# Refining a nanobody against an acyl carrier protein

The starting design was a 121-residue nanobody seated against a largely helical face of an acyl carrier protein from Eubacteriales.

Target sequence: MSMEKQFKELVSQYCQVSPDNLKGDSRFREDLDFSSLDFMSFLGELEDEFDIELQQERIVNIRTIDEALSMIQDLQEAS

Starting nanobody: QVQLQESGGGLVQPGGSLRLSCAASGFSLSENFMYWVRQAPEKGLEWVSTIDRRRGNTYYADSVKGRFTVSRDNAKNTLYLQMNSLKPEDAAQYYCAKLDRRPSGGRRFYRGQGTQVTVSS

The two are predicted to dock like this:
């Protein structure tokens, strides 16, 4: 299963948008209605799902699906 | 069995400080994202702070940034929230929490009974 498909399935558990309808420019808060609690909970699940350690500098800059995917790819390559 | 017990709340004047504690059992704090949330009467849960599992990076809601500090003691399996410069809008029931995913697809917060923080002018 691709990392992108696995990621979008996880996102869809926090919103009313199916994985197939998530666009790369979809914004977590503005377009997908993530609360701050939703987003911080989602980050915790990303660490578990992808076996990565999140970095504070990257997290503060994440607004969209593509930005989060890029972060995951970078963190997996760095570990 | 996962259990969380908050303590350390109380009545404080504006500008005062409190330190909340959360004793955890049934799981290790160092292996879980841990959350502080709060709830004022007739309002939903508001996220306050998060500490990530291994590195202990901390995150704060804008409304508390610079005033609250989350920390943990892994040897005692206890989470802390140091609250300084308290304001009336900080008055709430405070909970520590962990998230668990149910196999049926829902999400479940494990939280304790909470501890009340009251800020009176």
């Amino acid at each position: 299963m691709s990392m992108e498909k696995q990621f979008k399935e996880l996102v869809s558990q926090y919103c009313q948008v199916s994985p197939d309808n998530l666009k790369g420019d979809s914004r977590f808060r503005e377009d997908l209605d993530f609360s701050s609690l939703d987003f911080m909970s989602f980050l915790g699940e990303l660490e578990d799902e992808f076996d990565i350690e999140l970095q504070q500098e990257r997290i503060v800059n994440i607004r969209t699906i593509d930005e989060a995917l890029s972060m995951i790819q970078d963190l997996q390559e760095a570990s | 069995q996962v259990q969380l017990q908050e303590s350390g709340g109380g009545l404080v004047q504006p500008g005062g400080s409190l330190r909340l504690s959360c004793a955890a059992s049934g799981f290790s704090l160092s292996e879980n994202f841990m959350y502080w949330v709060r709830q004022a009467p007739e309002k939903g849960l508001e996220w306050v702070s998060t500490i990530d599992r291994r590195r202990g990076n901390t995150y704060y809601a804008d409304s508390v940034k610079g005033r609250f500090t989350v920390s943990r003691d892994n040897a005692k399996n206890t989470l802390y929230l140091q609250m300084n410069s308290l304001k009336p809008e900080d008055a709430a029931q405070y909970y520590c929490a962990k998230l668990d995913r149910r196999p049926s697809g829902g999400r479940r917060f494990y939280r304790g009974q909470g501890t009340q923080v009251t800020v009176s002018s």

Numbering runs sequentially along each chain, without an antibody scheme, and residues belong to the nanobody unless labeled as the target's. Y35, V37, W47, Y59 and F109 covered a hydrophobic patch around target L37 and M40. Nearby, R53, R55 and R101 formed salt bridges with an acidic stretch comprising target E45, E47, D48 and E53.

All structures were modeled, so every effect on binding is a prediction rather than a measurement.

## 1. Y35F+N57S+F109W

Y35 hydrogen-bonded to the backbone of target M40, N57 grazed target L54 and Q56, and F109 rested on target L37. Y35F+N57S+F109W was predicted to bind more weakly than the start. No reliable pose emerged; losing the tyrosine hydroxyl was one possible cause among several.

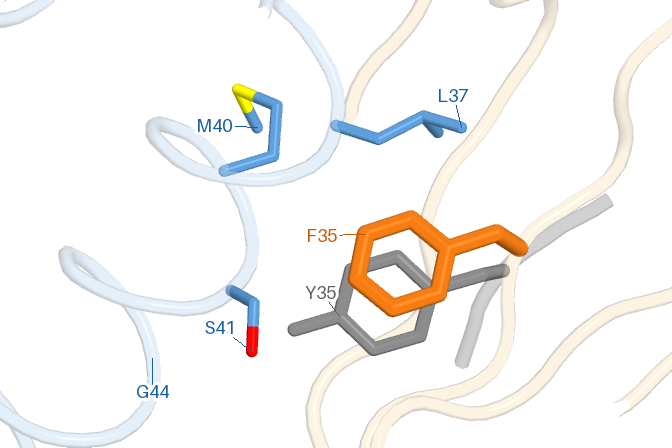
Y35F near target L37, M40 and S41, with the old side chain gray, the new one orange and target residues blue. Throughout, dashed lines are the polar contacts of just the one model drawn; the description keeps to bonds found in a majority of the models.

## 2. R101D

R101D replaced an arginine that hydrogen-bonded to target Q13 and paired with target E45. The substitution was predicted to be deleterious. Its pose was uncertain, but a carboxylate beside that glutamate would plausibly turn attraction into repulsion.

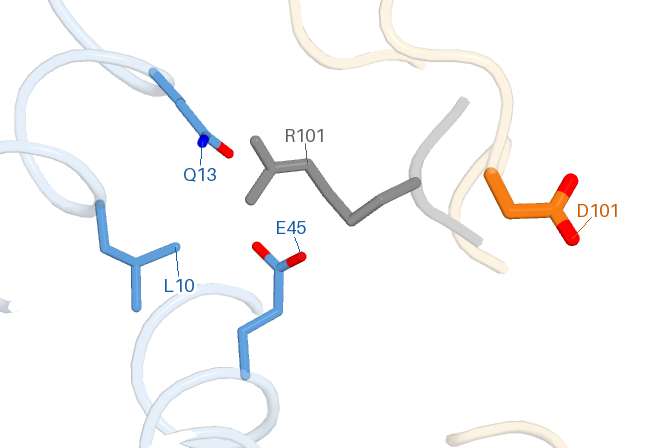
R101D beside target L10, Q13 and E45.

## 3. N57P

N57P altered a CDR2 residue that only brushed target L54 and Q56. Predicted binding was far weaker, and the mutant could not be placed reliably. The slight original contacts did not explain this; proline may have distorted the backbone.

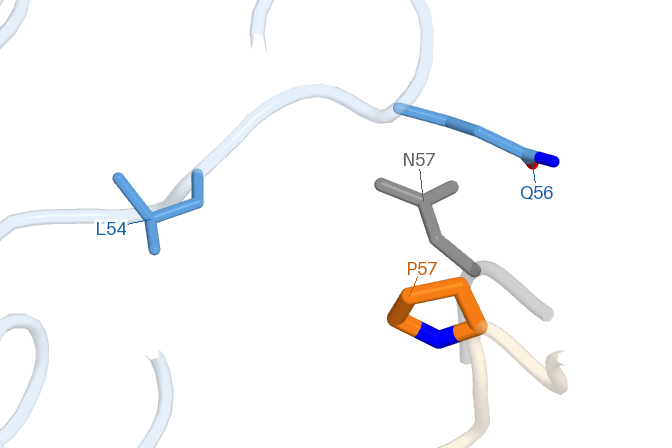
N57P near target L54 and Q56.

## 4. F33S+Y59F+R107W

F33 lay against target G44 and E47, Y59 against target M40, Q56 and I59, and R107 against target Y14. F33S+Y59F+R107W was predicted to be strongly deleterious. Without a dependable pose, the losses of a ring, a hydroxyl and a charge could not be disentangled.

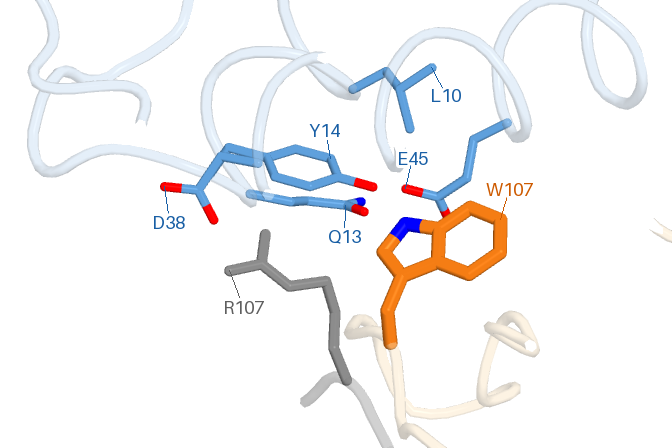
R107W, laid onto the earlier design's pose, near target Q13, Y14 and E45.

## 5. T50G+R53K+R101N

T50G+R53K+R101N changed residues that contacted, respectively, target M40, target E47 and D48, and target Q13 and E45. The mutant was predicted to bind more weakly. Its placement was unresolved, although removing the charge at position 101 may have contributed, as in mutant 2.

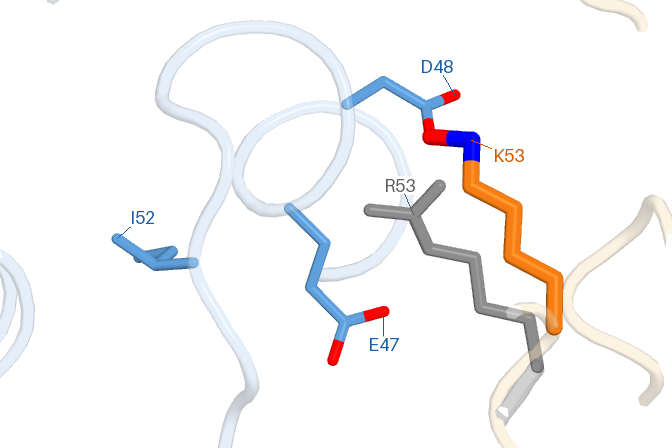
R53K beside target E47, D48 and I52.

## 6. G106R

G106, in CDR3, had no steady contact with the target. G106R was predicted to be beneficial and became the running best. The arginine hydrogen-bonded to the backbone of target Y14 and lay against target C15, while R107 gained a backbone hydrogen bond to target Q13. These contacts probably helped anchor the loop.

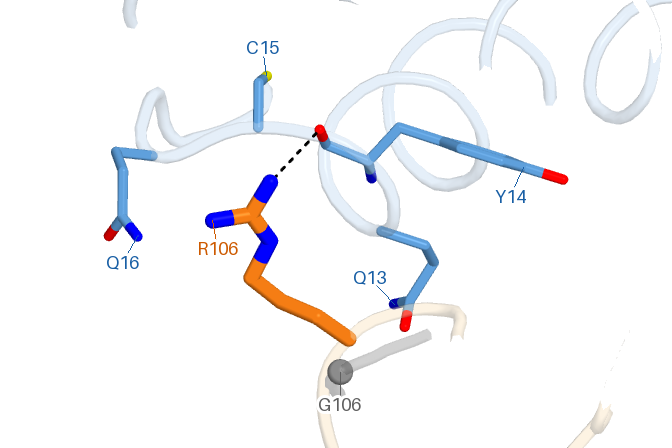
G106R near target Q13, Y14, C15 and Q16, with the old binder laid onto the new pose.

## 7. Y35L

Y35L removed a ring that now covered target L37, M40 and S41. Weaker binding than the running best was predicted. Leucine only skimmed target L37 and M40, suggesting that hydrophobicity without the ring's reach was insufficient.

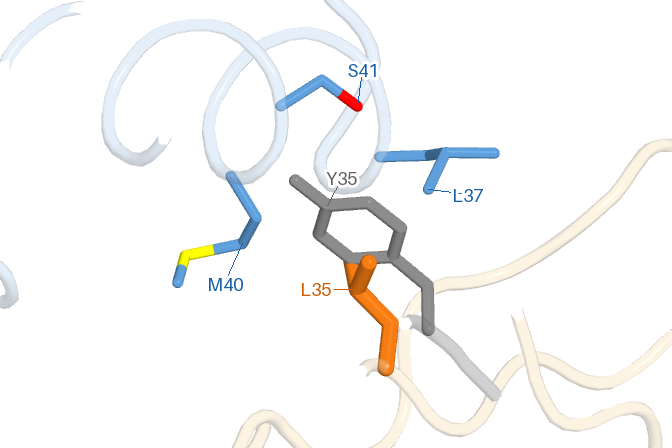
Y35L facing target L37, M40 and S41.

## 8. S30R+F33N+D52R

S30 lacked steady contacts, F33 touched target G44 and E47, and D52 sat near the similarly charged target E47. S30R+F33N+D52R was predicted to bind more tightly, and all three joined G106R in the running best. R52 formed salt bridges with target E47 and D48, whereas N33 made little contact and R30 remained free. Exchanging repulsion for attraction was a likely explanation, although D52R was never tested alone.

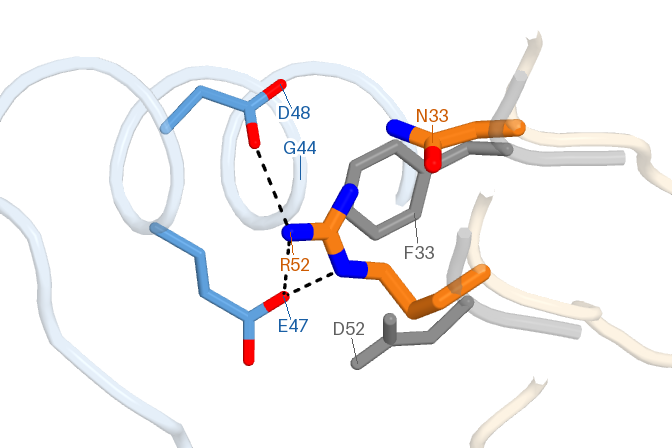
D52R and F33N beside target G44, E47 and D48.

## 9. F109D

F109 sat against target L37 and S41. The substitution F109D was predicted to weaken binding greatly. Aspartate made no lasting contact, probably because a short, charged side chain suited neither the leucine nor the acidic surroundings.

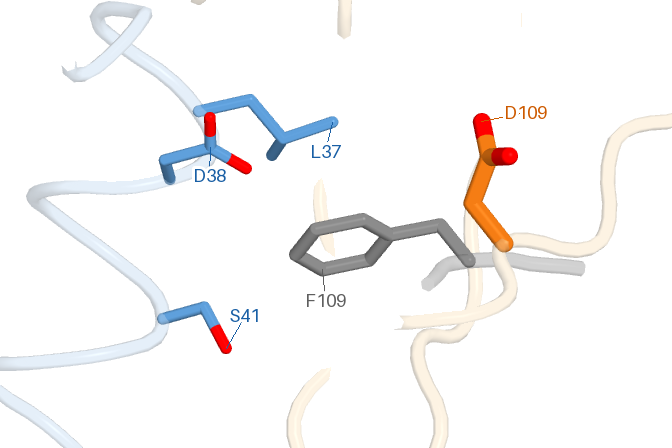
F109D near target L37, D38 and S41.

## 10. Y59S+R106N+R107Q

Y59 hydrogen-bonded to target E47 and L54, R106 held target Y14 and C15, and R107 engaged target Q13, Y14 and E45. Y59S+R106N+R107Q was predicted to be highly deleterious. No trustworthy pose was found; shorter side chains and reduced positive charge may both have mattered.

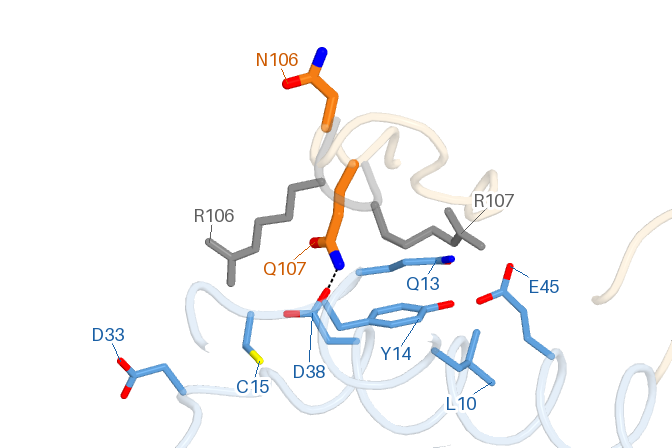
R107Q and R106N near target Q13, Y14, C15 and E45.

## 11. F109V

F109V exchanged the ring on target L37 and S41 for a branched aliphatic group. This mutant was predicted to bind more weakly. Valine scarcely reached target L37, so it was presumably too small for the site.

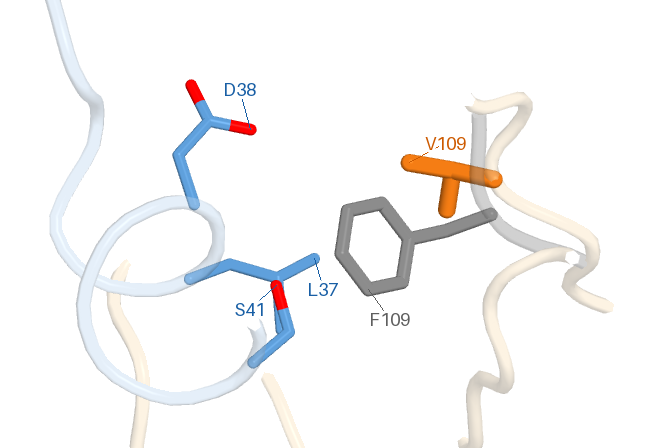
F109V beside target L37, D38 and S41.

## 12. R52H

R52H replaced the arginine bridging target E47 and D48, and was predicted to be deleterious. Histidine touched target G44 and hydrogen-bonded to target E47, but the salt bridges disappeared. Being shorter and mostly uncharged at neutral pH, it probably complemented the acids less well.

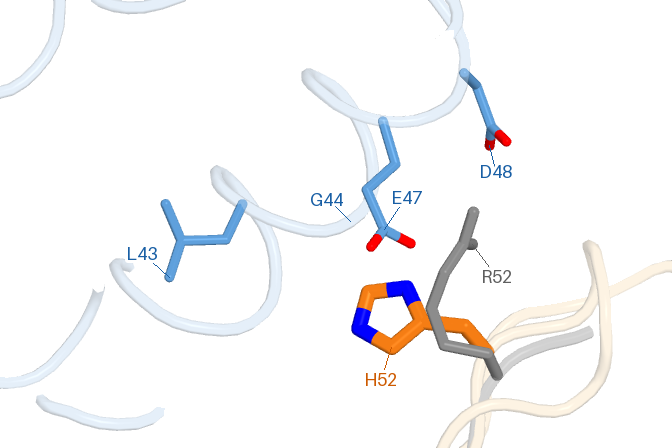
R52H near target G44, E47 and D48.

## 13. T50I+Y59R+R106K

T50 grazed target M40, Y59 bonded to target E47 and L54, and R106 contacted target Y14 and C15. For T50I+Y59R+R106K, much weaker binding was predicted. R59 formed a salt bridge with target E47 and K106 bonded to the backbone of target S12 and C15, but neither I50 nor Y35 held target M40. The new polar contacts may not have compensated for poorer packing.

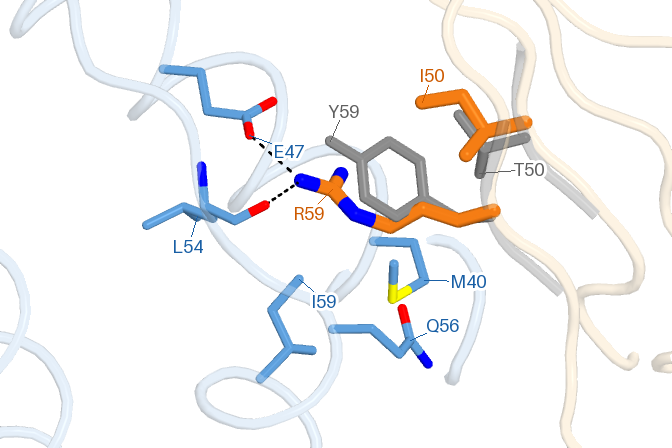
Y59R and T50I near target M40, E47, L54 and I59.

## 14. Y35T

Y35T shortened the side chain spanning target L37, M40 and S41. The effect was predicted to be strongly deleterious. Threonine had no steady contact, and W47 lost its backbone hydrogen bond to target S36. Alongside the milder Y35L result, this suggested a need for bulk.

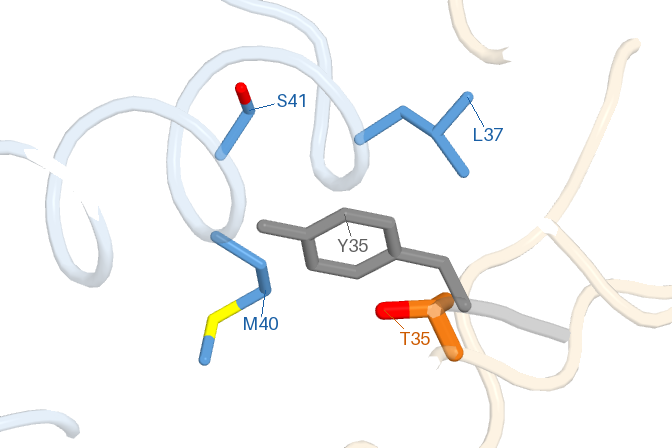
Y35T facing target L37, M40 and S41.

## 15. R52S+R53K+F109Y

R52 paired with target E47 and D48, R53 paired with target D48, and F109 covered target L37 and S41. R52S+R53K+F109Y was predicted to be neutral and was not retained. Position 52 lost its salt bridges, K53 preserved the pairing, and Y109 added a hydrogen bond to target D38. Gain and loss may have canceled.

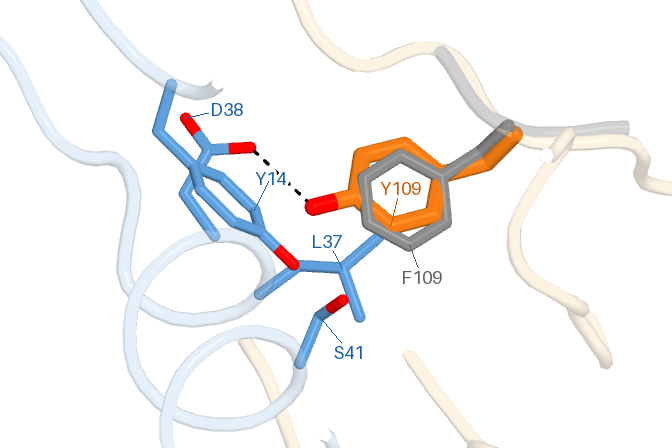
F109Y in mutant 15, near target L37, D38 and S41.

## 16. R53K+R106V+F109Y

R53K+R106V+F109Y changed residues touching, respectively, target D48, target Y14 and C15, and target L37 and S41. Predicted binding was about the same, so the running best stood. Y109 again bonded to target D38, perhaps offset by V106 lacking the bond to the backbone of target Y14.

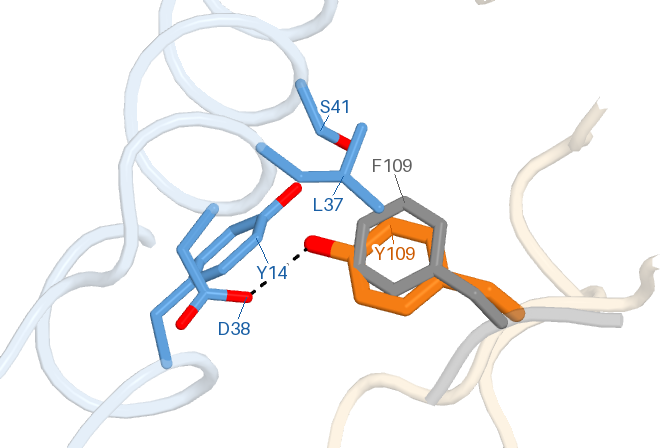
F109Y in mutant 16, near target Y14, L37, D38 and S41.

## 17. F109Y

F109Y alone added a hydroxyl to the ring on target L37 and S41. It was predicted to be beneficial and entered the running best. Tyrosine kept the packing and hydrogen-bonded to target D38, apparently outweighing lost salt bridges from R101 to target D48 and R107 to target E45. The accompanying substitutions in mutants 15 and 16 had probably masked this benefit.

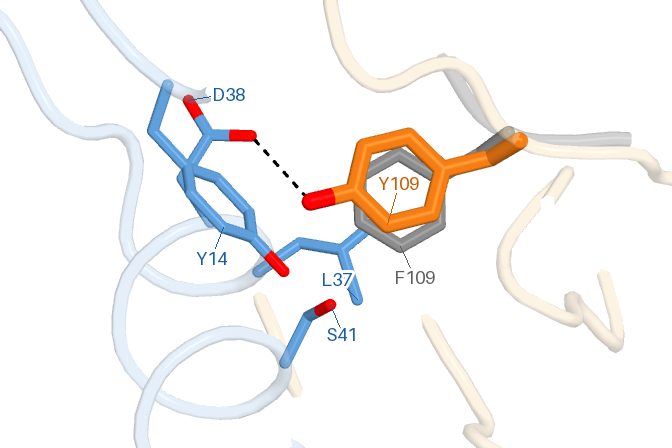
F109Y beside target Y14, L37, D38 and S41.

## 18. Y109P

Y109P removed the tyrosine contacting target L37, D38 and S41. The mutant was predicted to bind far more weakly. Proline made no stable contact, probably because it lacked both reach and a hydrogen-bond donor.

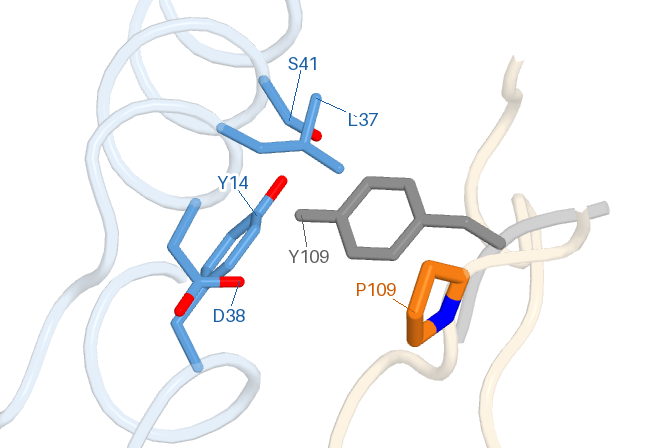
Y109P near target L37, D38 and S41.

## 19. Y109Q

Y109Q put a flexible amide where tyrosine met target L37, D38 and S41. It was predicted to be severely deleterious. Glutamine still touched target L37 and bonded to target D38, but no longer covered target S41. The hydrogen bond thus seemed insufficient without the aromatic ring.

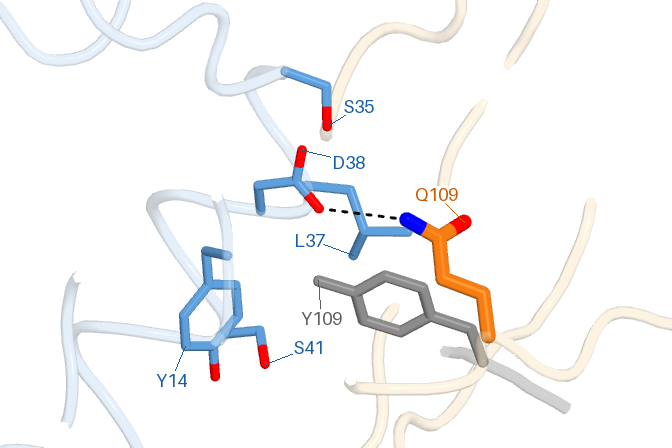
Y109Q near target S35, L37, D38 and S41.

## The final design and the target's preferences

The best design overall was mutant 17, carrying S30R+F33N+D52R+G106R+F109Y. It had a confidently modeled interface and was predicted to bind far more tightly than the start.

Final nanobody: QVQLQESGGGLVQPGGSLRLSCAASGFSLRENNMYWVRQAPEKGLEWVSTIRRRRGNTYYADSVKGRFTVSRDNAKNTLYLQMNSLKPEDAAQYYCAKLDRRPSGRRRYYRGQGTQVTVSS

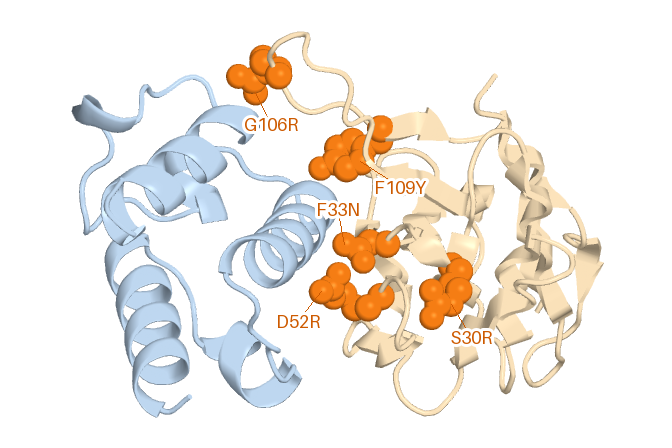
The final complex, with the target pale blue, the nanobody pale orange and side chains that differ from the start as orange spheres.

The predictions favored aromatic coverage of target L37, M40 and S41 from positions 35 and 109, supported by V37, W47 and Y59. Tyrosine suited position 109 best, combining packing with a hydrogen bond to target D38.

Around this core, they favored positive charge facing the target's acids, notably arginine at 52 and 101, with R53 and R55 supplying further salt bridges. Arginine at 106, alongside R107, tied CDR3 to target Q13 and Y14.

The predictions argued against smaller, nonaromatic residues at 35 or 109, aspartate at 101 or 109, histidine in place of R52, and proline at 57 or 109.